Biochemist: The target is a bacterial carboxymuconolactone decarboxylase-like domain-containing protein: MRGHGYFNASNGGHPSPFEHKERTPMETPRFVTPKVAPGLYTAMLALEKYLHECGLGEKLLTLIKLRASQLNGCGFCIDMHWKDLRVLGETEQRLYGLDAWEESPYYTDRERAALAWTEAVTFVAEGHVPASVYEAVKPHFSDKELADLTGAIATINAWNRLAVASRTTPGTYQPPKAAQKEG

The starting nanobody, numbered sequentially along its chain, is: DVQLVESGGGLVQPGGSLRLSCAASGFIFSLLAMGWFRQAPGKEREFIGAIFLDDDTTFYAVSVKGRFTISRDNSKNTLYLQMNSLRPEDTAVYYCAADRNKFFSDIFVDYWGQGTLVTVSS

Modelled complex:
């Protein structure tokens, strides 16, 4: 049997009287949602699973998630979705320009429709998702796709609120290994 | 790299109990969560439950809460799933999973075990 390491746990190991638990976090969150509200967390993940499989496409979904996260100022979510888009092959130019997408020629008509919808739904209280935005978006999405897109926007907005309210520290997220390019 | 090796699957009668084990080896210090999924024939993979490795917080799918319990033995780097009051609908291949994040969903899981079959026969 190997003599040390956590999975090999030094069988003869003994507690250190100076056990050092200190690793200064960048910030301490107010709460950790899966720890304190696991039912809520599980429900949120079920929505994510549906949306992942609904047919809109992982790249489009992650793009609108990044945009909503920018609009809400959610640093944790910006970091996560930026990293995920990079793994999916997104260019830095499209990522850097996303905040000014309206002026940018780098997005398809369908992507521009989704981004406009993302902003209108995120700011629902300001304009109640105006008819002009709906008319611009409906040629690009079936009724089911638009319902799913709206659900995706609502879901990322919920995550943004949980992360900002809890002060979740950005930067620690690692994209899943199955999604990463081989090195 | 991380390897997950499951054991303990088998045939059990309804109402019975079974304990699954998952031995983790390799560079396990990068892991923040471990847990279990299952996949019944013709069905999608279903989340069962997970444990956070830093504080042992556990959480479970509604379908198994109260019947299944996740625990672990840090000295052996082994995760357990204690399954009680088993029903025929619990028949599935059970997968151990490990994650470098605390989100623990099928789209965030970094490492999967090979799966072990549990059959609950009435």
């Amino acid at each position: 049997m190997r003599g040390h390491g956590y999975f090999n746990a030094s069988n003869g190991g003994h507690p250190s009287p100076f056990e050092h638990k200190e690793r200064t976090p960048m910030e301490t969150p107010r709460f950790v949602t899966p720890k304190v509200a696991p039912g809520l967390y599980t429900a949120m993940l079920a929505l994510e699973k549906y949306l992942h499989e609904c047919g809109l496409g992982e790249k489009l979904l992650t793009l609108i998630k990044l945009r909503a996260s920018q609009l809400n100022g959610c640093g944790f979510c910006i970091d996560m979705h930026w990293k995920d888009l990079r793994v999916l092959g997104e260019t830095e130019q499209r990522l850097y320009g996303l905040d000014a997408w309206e002026e940018s020629p780098y997005y398809t008509d369908r992507e521009r429709a989704a981004l406009a919808w993302t902003e209108a739904v995120t700011f629902v209280a300001e304009g109640h998702v105006p008819a002009s935005v709906y008319e611009a978006v409906k040629p690009h999405f079936s009724d089911k796709e638009l319902a799913d897109l709206t659900g995706a926007i609502a879901t990322i907005n919920a995550w943004n609120r949980l992360a900002v309210a809890s002060r979740t520290t950005p930067g620690t997220y690692q994209p899943p290994k199955a999604a990463q390019k081989e090195g | 790299d991380v390897q997950l090796v499951e054991s303990g699957g088998g045939l059990v009668q309804p109402g019975g109990s079974l304990r699954l084990s998952c031995a983790a080896s390799g560079f396990i210090f990068s892991l923040l969560a471990m847990g279990w999924f299952r996949q019944a024939p013709g069905k999608e993979r279903e989340f069962i439950g997970a444990i956070f490795l830093d504080d042992d917080t556990t959480f479970y799918a509604v379908s198994v809460k109260g019947r299944f319990t996740i625990s672990r033995d840090n000295s052996k780097n082994t995760l357990y799933l204690q399954m009680n009051s088993l029903r025929p609908e619990d028949t599935a291949v059970y997968y151990c999973a490990a994650d470098r994040n605390k989100f623990f969903s099928d789209i965030f899981v970094d490492y999967w075990g090979q799966g072990t079959l549990v059959t609950v026969s009435s």

Structural biologist: The structures and effects discussed here are a model's predictions, plausible but not confirmed by measurement.

Biochemist: What do p.Ile28Leu, p.Phe59Val and p.Asp106Asn do to the binder?

Structural biologist: Ile28 has no stable target contact, Phe59 rests on target Pro38, and Asp106 forms a salt bridge with target Lys49. The mutant ranks about the same, so the starting design remains the running best. Val59 still meets Pro38. Asn106 loses the bridge, but binder Asp54 gains one with target Lys35, which may compensate.

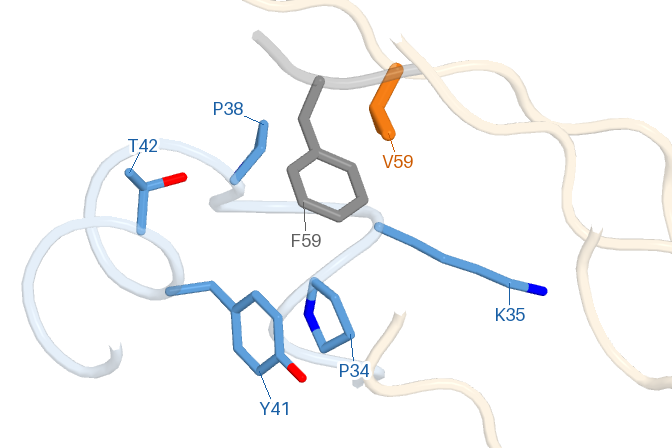
The p.Phe59Val swap near target Pro38 and Tyr41, with the old side chain gray, the new one orange and target residues blue. Each close-up shows one of several predicted models, with close polar atoms joined by dashes; the text counts only contacts that most of the models share.

Biochemist: And p.Phe52Trp alone?

Structural biologist: Phe52, in CDR2, lies against target Pro34. The swap is expected to enhance affinity and gives a new running best. The pose shifts, parting binder Phe59 from target Pro38, and Trp52 covers target Val32, Pro34 and Lys35. Its larger ring probably buries more nonpolar surface.

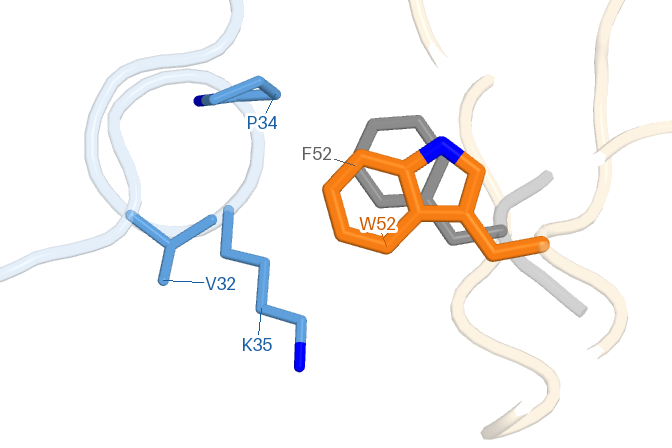
The p.Phe52Trp swap beside target Val32, Pro34 and Lys35.

Biochemist: What about p.Leu31Ser, p.Trp52Phe and p.Lys102Ile?

Structural biologist: Leu31 is off the interface, Trp52 covers that patch, and Lys102 grazes target Tyr41. Predicted binding is about unchanged, so Trp52 stays. Phe52 gives up target Val32, while Ile102 reaches target Pro34 and makes a backbone hydrogen bond to Tyr41, possibly offsetting the smaller ring.

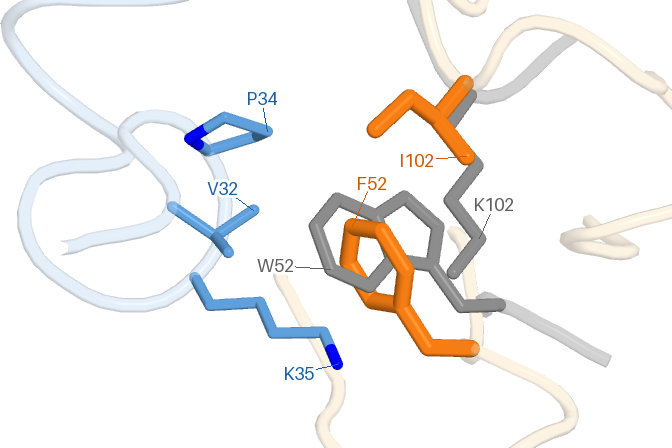
The p.Trp52Phe and p.Lys102Ile swaps with target Val32, Pro34 and Lys35.

Biochemist: How do p.Arg100Asn, p.Phe108Arg and p.Asp110Ser fare in CDR3?

Structural biologist: Arg100 hydrogen-bonds to target Gln174 and the Pro175 backbone, and lies along Lys177. Phe108 brushes target Leu45, Tyr173 and Pro176, and Asp110 bonds to Lys177's backbone. This mutant is predicted to bind worse. Arg108 gains a salt bridge with target Asp84, but Asn100 hardly reaches Gln174 and Ser110 loses contact. The loosened grip on that stretch probably outweighs the gain.

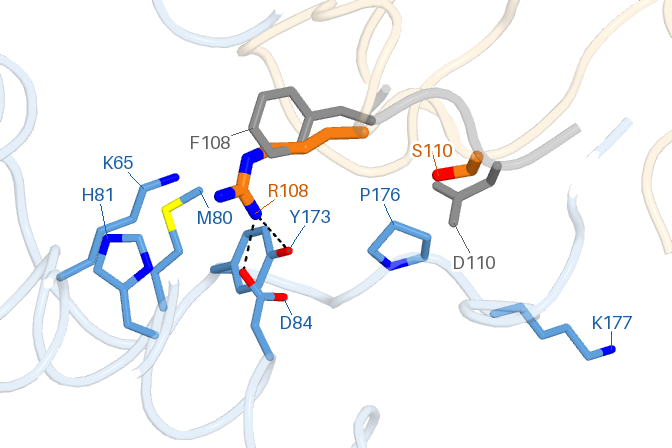
The p.Phe108Arg and p.Asp110Ser swaps near target Asp84, Tyr173 and Lys177.

Biochemist: What happens with p.Asp56Gly, p.Ser105Thr, p.Ile107Phe and p.Phe108Arg?

Structural biologist: Asp56 has no regular partner, Ser105 touches target Leu45, Ile107 touches target Glu48 and His52, and Phe108 makes only those glancing contacts. The mutant ranks higher, and all four swaps join the running best. Thr105 keeps Leu45, and Phe107 adds target Lys49. Arg108 bridges to target Asp84, hydrogen-bonds to Tyr173 and rests on Pro176, despite the target's positive Lys65 nearby. Broader helix coverage and new polar links may both help, though no swap is isolated.

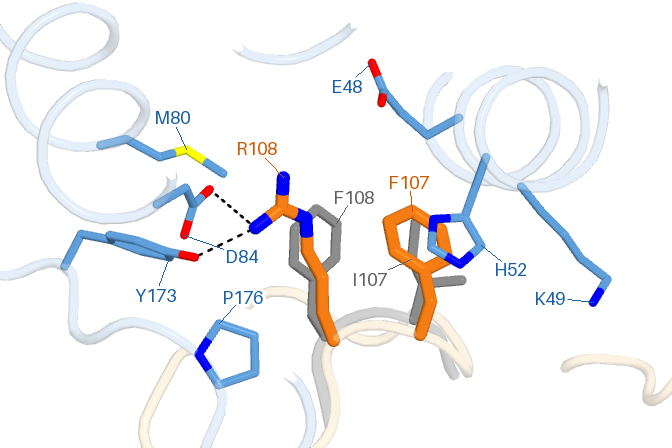
The p.Phe108Arg and p.Ile107Phe swaps among target Glu48, Lys49, His52, Asp84 and Tyr173.

Biochemist: And p.Phe59Met, p.Arg100Glu, p.Phe103Tyr and p.Arg108Leu?

Structural biologist: Phe59 touches target Pro34 and Pro38, Arg100 holds target Gln174, Phe103 nestles against target Phe76, Met80 and Tyr173, and Arg108 pairs with target Asp84. The swaps are predicted to weaken binding greatly. No reliable pose emerges, so I can only suspect the loss of both arginines' bonds, or a hydroxyl entering a greasy site.

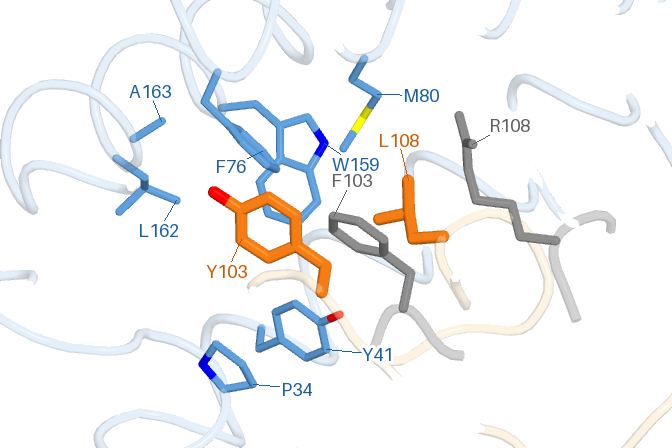
The p.Phe103Tyr and p.Arg108Leu swaps with target Tyr41, Phe76, Met80 and Trp159.

Biochemist: What comes of p.Ile28Thr, p.Thr57Gln and p.Lys102Arg?

Structural biologist: Ile28 is off the interface, Thr57 grazes target Lys35, and Lys102's backbone bonds to target Tyr41. This mutant is predicted to bind better and becomes the running best. Gln57 lies along Lys35 and hydrogen-bonds to its backbone, while Arg102 keeps its bond and adds target Pro34. Binder Trp52 now bonds to Pro34's backbone, and binder Asp54 bridges to Lys35. The longer side chains plausibly fit this helix more closely.

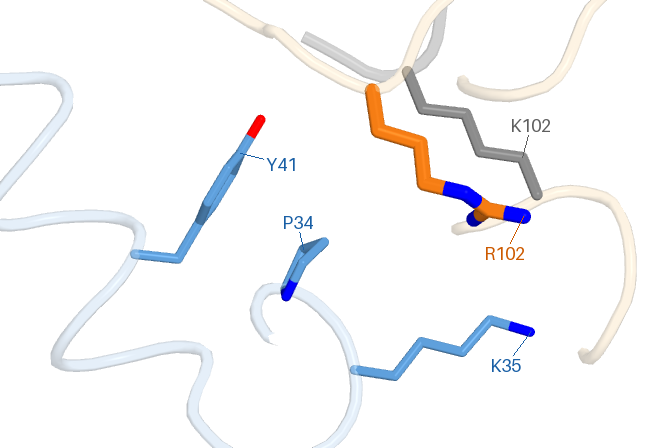
The p.Lys102Arg swap beside target Pro34, Lys35 and Tyr41.

Biochemist: What does p.Phe107Pro do by itself?

Structural biologist: Phe107 spans target Glu48, Lys49 and His52. Proline is expected to reduce affinity sharply, and the binder has no dependable placement. It probably removes the broad ring contact and constrains the CDR3 backbone too.

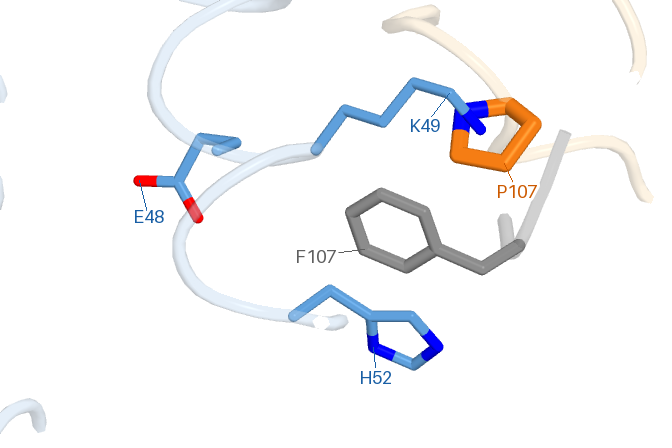
The p.Phe107Pro swap overlaid on the earlier pose, with target Glu48, Lys49 and His52.

Biochemist: And p.Leu32Ile, in CDR1?

Structural biologist: Leu32 makes no lasting target contact, yet the mutant ranks lower. Ile32 makes none either, but binder Trp52 loses its hydrogen bond to target Pro34, and binder Arg102 leaves that proline. Branching nearer the backbone may disturb neighbouring loops, though direct contacts don't explain the result.

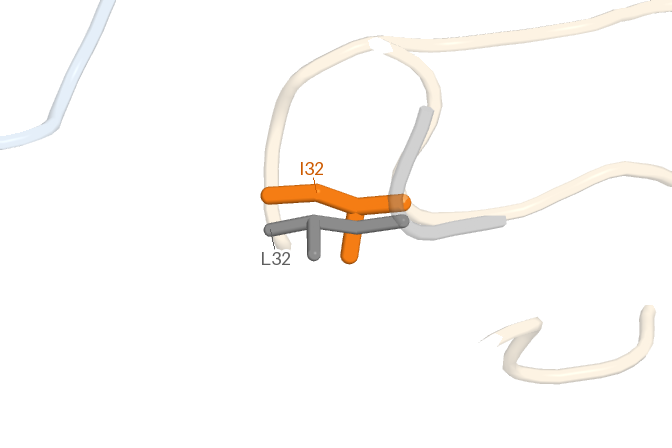
The p.Leu32Ile swap, with no target residue close enough to draw.

Biochemist: Suppose p.Leu32Ile comes with p.Asp99Asn and p.Tyr111Trp?

Structural biologist: Neither Leu32 nor Asp99 steadily touches the target, while Tyr111 leans on target Lys177. The combination ranks far lower and yields no trustworthy pose. Ile32 may contribute, given its effect alone, but the larger drop is unexplained.

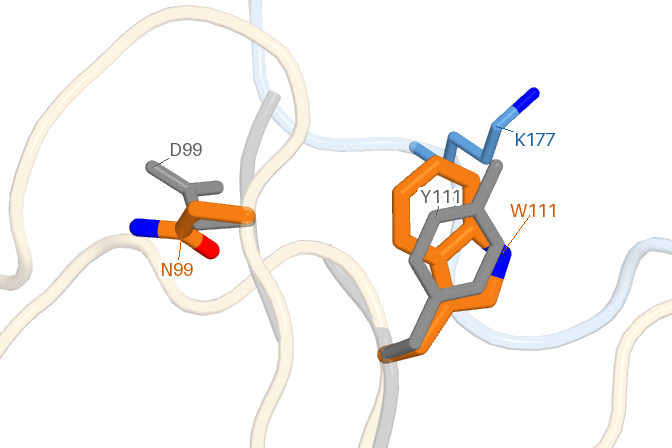
The p.Tyr111Trp and p.Asp99Asn swaps overlaid on the earlier pose, with target Lys177.

Biochemist: How about p.Asp55Glu, p.Arg100Leu, p.Asn101Trp and p.Asp110Gln?

Structural biologist: Asp55 bridges to target Lys35, while Arg100, Asn101 and Asp110 hydrogen-bond to the target backbone at Pro175, Gln174 and Lys177, respectively. The mutant is predicted to bind far worse. Its placement is uncertain, but replacing three partners of one stretch likely dismantles that network.

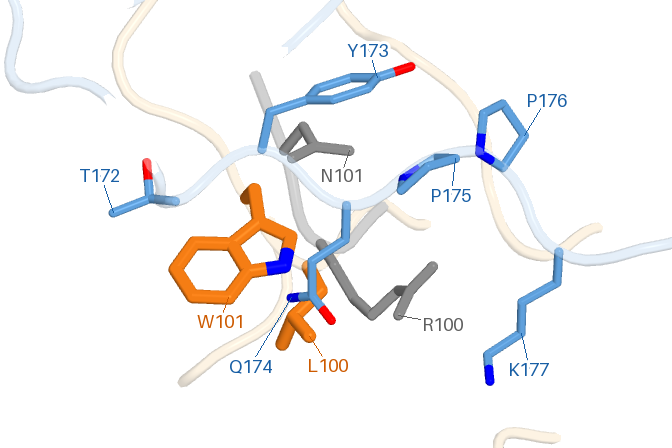
The p.Arg100Leu and p.Asn101Trp swaps overlaid on the earlier pose, along target Thr172 to Lys177.

Biochemist: And p.Phe29Ser, p.Leu32Ile and p.Tyr111Trp?

Structural biologist: Of the three, only Tyr111 has a steady partner, target Lys177. These swaps are expected to reduce affinity. Trp111 keeps that contact, but binder Asp1 loses its salt bridge to Lys177, and binder Trp52 loses its bond to target Pro34. That second loss echoes Ile32 alone, making it a plausible cause.

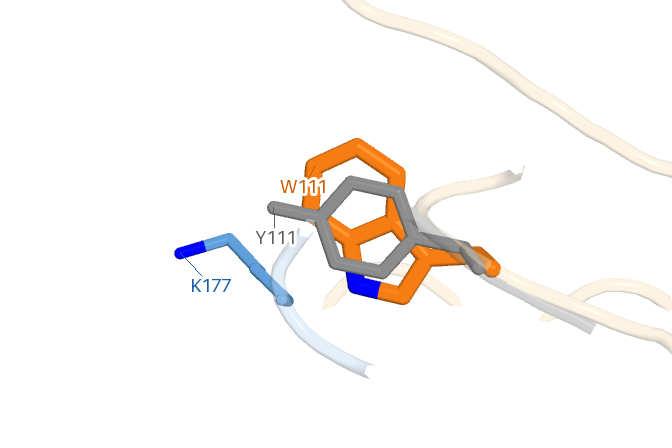
The p.Tyr111Trp swap beside target Lys177.

Biochemist: What of p.Arg102Leu, p.Phe104Glu and p.Asp110Gly?

Structural biologist: Arg102 contacts target Pro34 and Tyr41, Phe104 skims target Tyr41 and Leu45, and Asp110 bonds to target Lys177. Together they are predicted to weaken binding severely, leaving no clear pose. A carboxylate beside nonpolar surface could be costly, and glycine has no side chain to bond with.

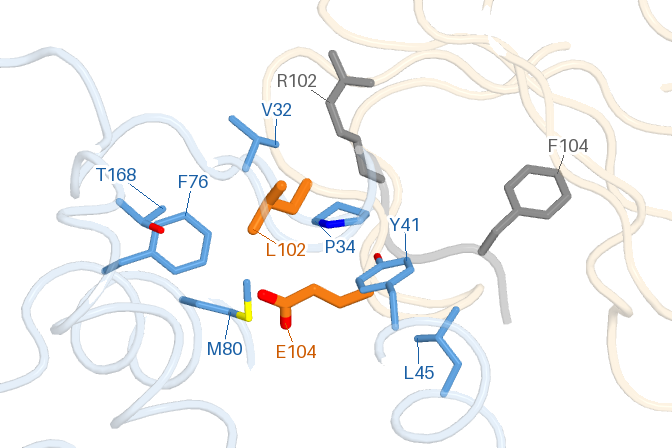
The p.Arg102Leu and p.Phe104Glu swaps with target Pro34, Tyr41 and Leu45.

Biochemist: Where do p.Arg100Leu, p.Asn101Ser, p.Asp106Ile and p.Tyr111Thr land?

Structural biologist: Arg100, Asn101 and Tyr111 line the target from Tyr173 to Lys177, and Asp106 pairs with target Lys49. The mutant ranks far lower and cannot be placed reliably. An earlier mutant tolerates losing the Asp106 bridge, so I suspect the other three swaps more.

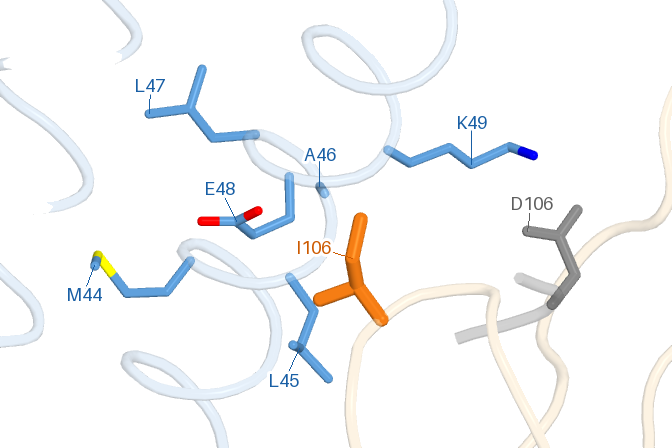
The p.Asp106Ile swap overlaid on the earlier pose, near target Leu45, Glu48 and Lys49.

Biochemist: And p.Arg100Gln, p.Phe103Tyr, p.Thr105Phe and p.Asp110Tyr?

Structural biologist: Arg100 and Asp110 hold that same stretch, Phe103 sits against target Phe76, Met80 and Tyr173, and Thr105 touches target Leu45. This set is expected to reduce affinity greatly. Without a credible pose, lost hydrogen bonds and crowding by larger rings are only guesses.

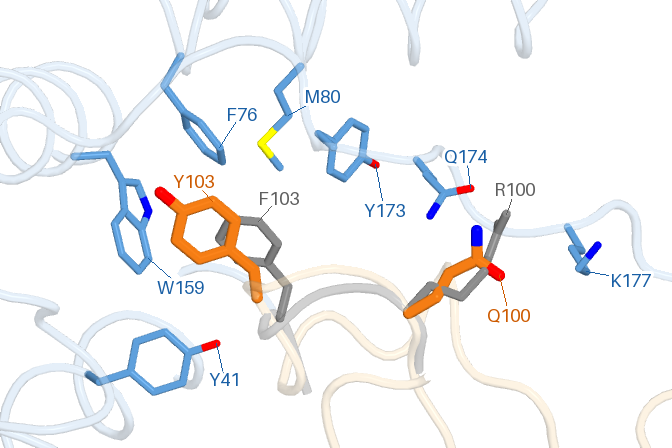
The p.Phe103Tyr and p.Arg100Gln swaps overlaid on the earlier pose, with target Phe76, Met80, Tyr173 and Gln174.

Biochemist: What about p.Asp54Gly, p.Arg100Tyr, p.Phe107Tyr and p.Tyr111Asn?

Structural biologist: Asp54 bridges to target Lys35, Phe107 covers target Glu48, Lys49 and His52, Arg100 bonds to target Gln174 and Pro175, and Tyr111 meets target Lys177. The mutant is predicted to bind much worse, with its pose unresolved. Every mutant replacing Arg100 ranks lower, suggesting it matters, although it never changes alone.

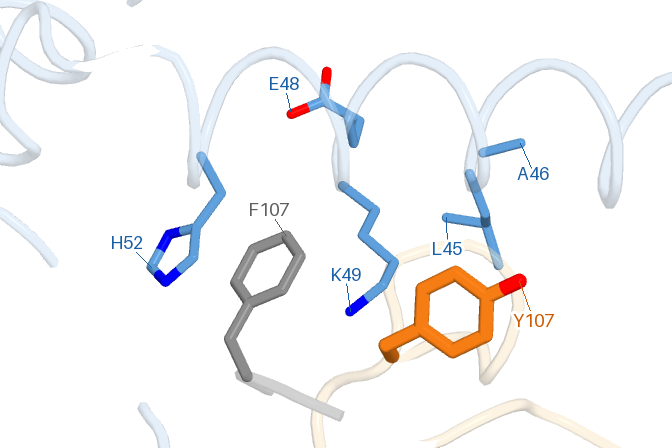
The p.Phe107Tyr swap overlaid on the earlier pose, with target Glu48, Lys49 and His52.

Biochemist: How do p.Gln57Thr, p.Thr105Ile, p.Phe107Ile and p.Arg108Tyr compare?

Structural biologist: Gln57 bonds to target Lys35, Thr105 touches target Leu45, Phe107 spans its helix patch, and Arg108 links to target Asp84 and Tyr173. The mutant ranks far lower than the running best. Ile105 keeps Leu45, but Thr57 loses its hydrogen bond and Ile107 retains only target His52. Tyr108 lies against target Met80, Tyr173 and Pro176 without arginine's polar links. The remaining packing apparently cannot cover those losses.

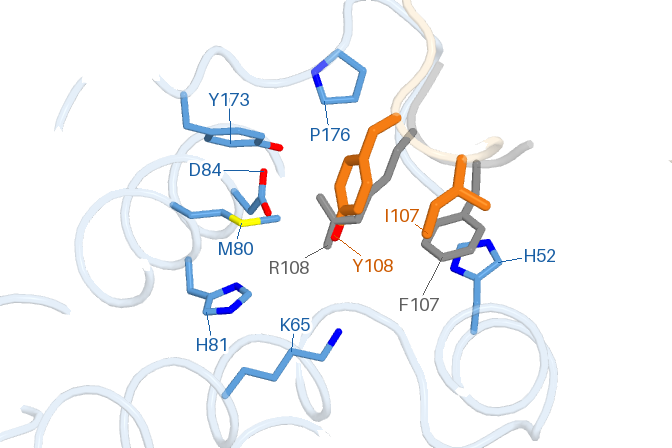
The p.Arg108Tyr and p.Phe107Ile swaps near target His52, Met80, Asp84 and Tyr173.

Biochemist: And p.Ala33Met, p.Asp99Asn and p.Tyr111Trp?

Structural biologist: Ala33 and Asp99 lack stable target contacts, and Tyr111 rests on target Lys177. The swaps are predicted to strengthen binding, and all three enter the running best. The pose shifts, Trp111 keeps Lys177, and binder Phe103 reaches target Trp159, while Met33 and Asn99 stay off the interface. The Trp159 contact also appears with Ile32 alone, so it is an incomplete explanation. Since Asn99 and Trp111 rank far lower alongside Ile32, their effect may depend on how CDR1 supports CDR3.

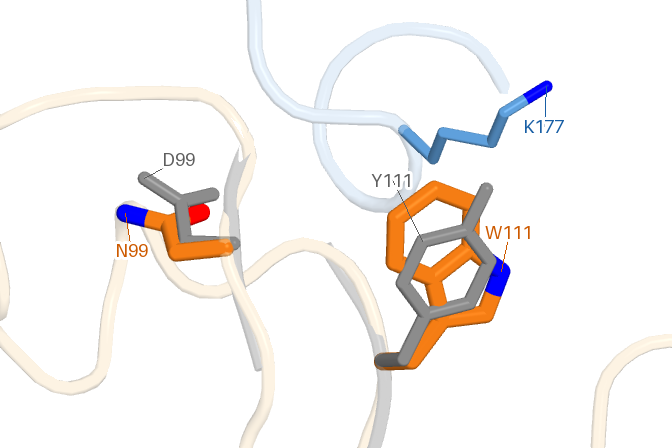
The p.Tyr111Trp and p.Asp99Asn swaps with target Lys177, the old binder overlaid on the new pose.

Biochemist: Which design is best overall?

Structural biologist: That mutant, which ranks far higher than the start and has a confidently predicted interface: DVQLVESGGGLVQPGGSLRLSCAASGFTFSLLMMGWFRQAPGKEREFIGAIWLDDGQTFYAVSVKGRFTISRDNSKNTLYLQMNSLRPEDTAVYYCAANRNRFFTDFRVDWWGQGTLVTVSS

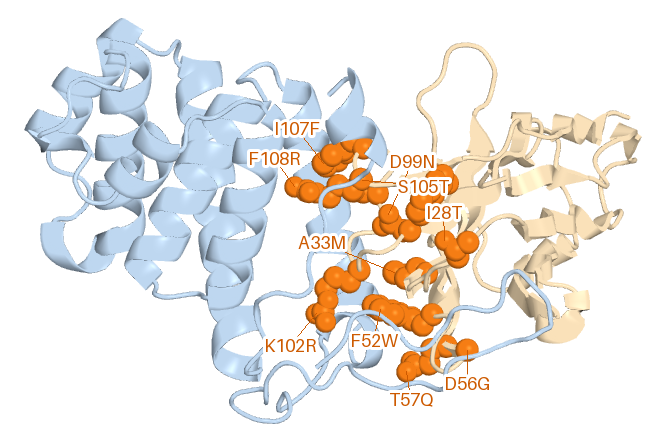
The whole final complex, with the target pale blue, the binder pale orange and side chains differing from the start as orange spheres.

Biochemist: So what does this target want from a binder?

Structural biologist: The predictions favor aromatic rings at three sites: binder Trp52 on target Pro34 and Lys35, binder Phe107 across target Glu48, Lys49 and His52, and binder Phe103 among target Phe76, Met80, Trp159 and Tyr173. Only the first two are supported by single swaps.

Around these, they favor polar partners. Binder Asp54, Asp55 and Gln57 surround target Lys35, binder Arg108 reaches target Asp84, and binder Arg100, Asn101 and Asp110 hydrogen-bond along target Gln174 to Lys177, with an aromatic at binder position 111 against that lysine.

In the binder, they disfavor proline at 107, isoleucine at 32, and combinations that strip CDR3 of its hydrogen bonds and salt bridges. Even residues that never touch the target can change the ranking, so they are best judged together with their neighbours.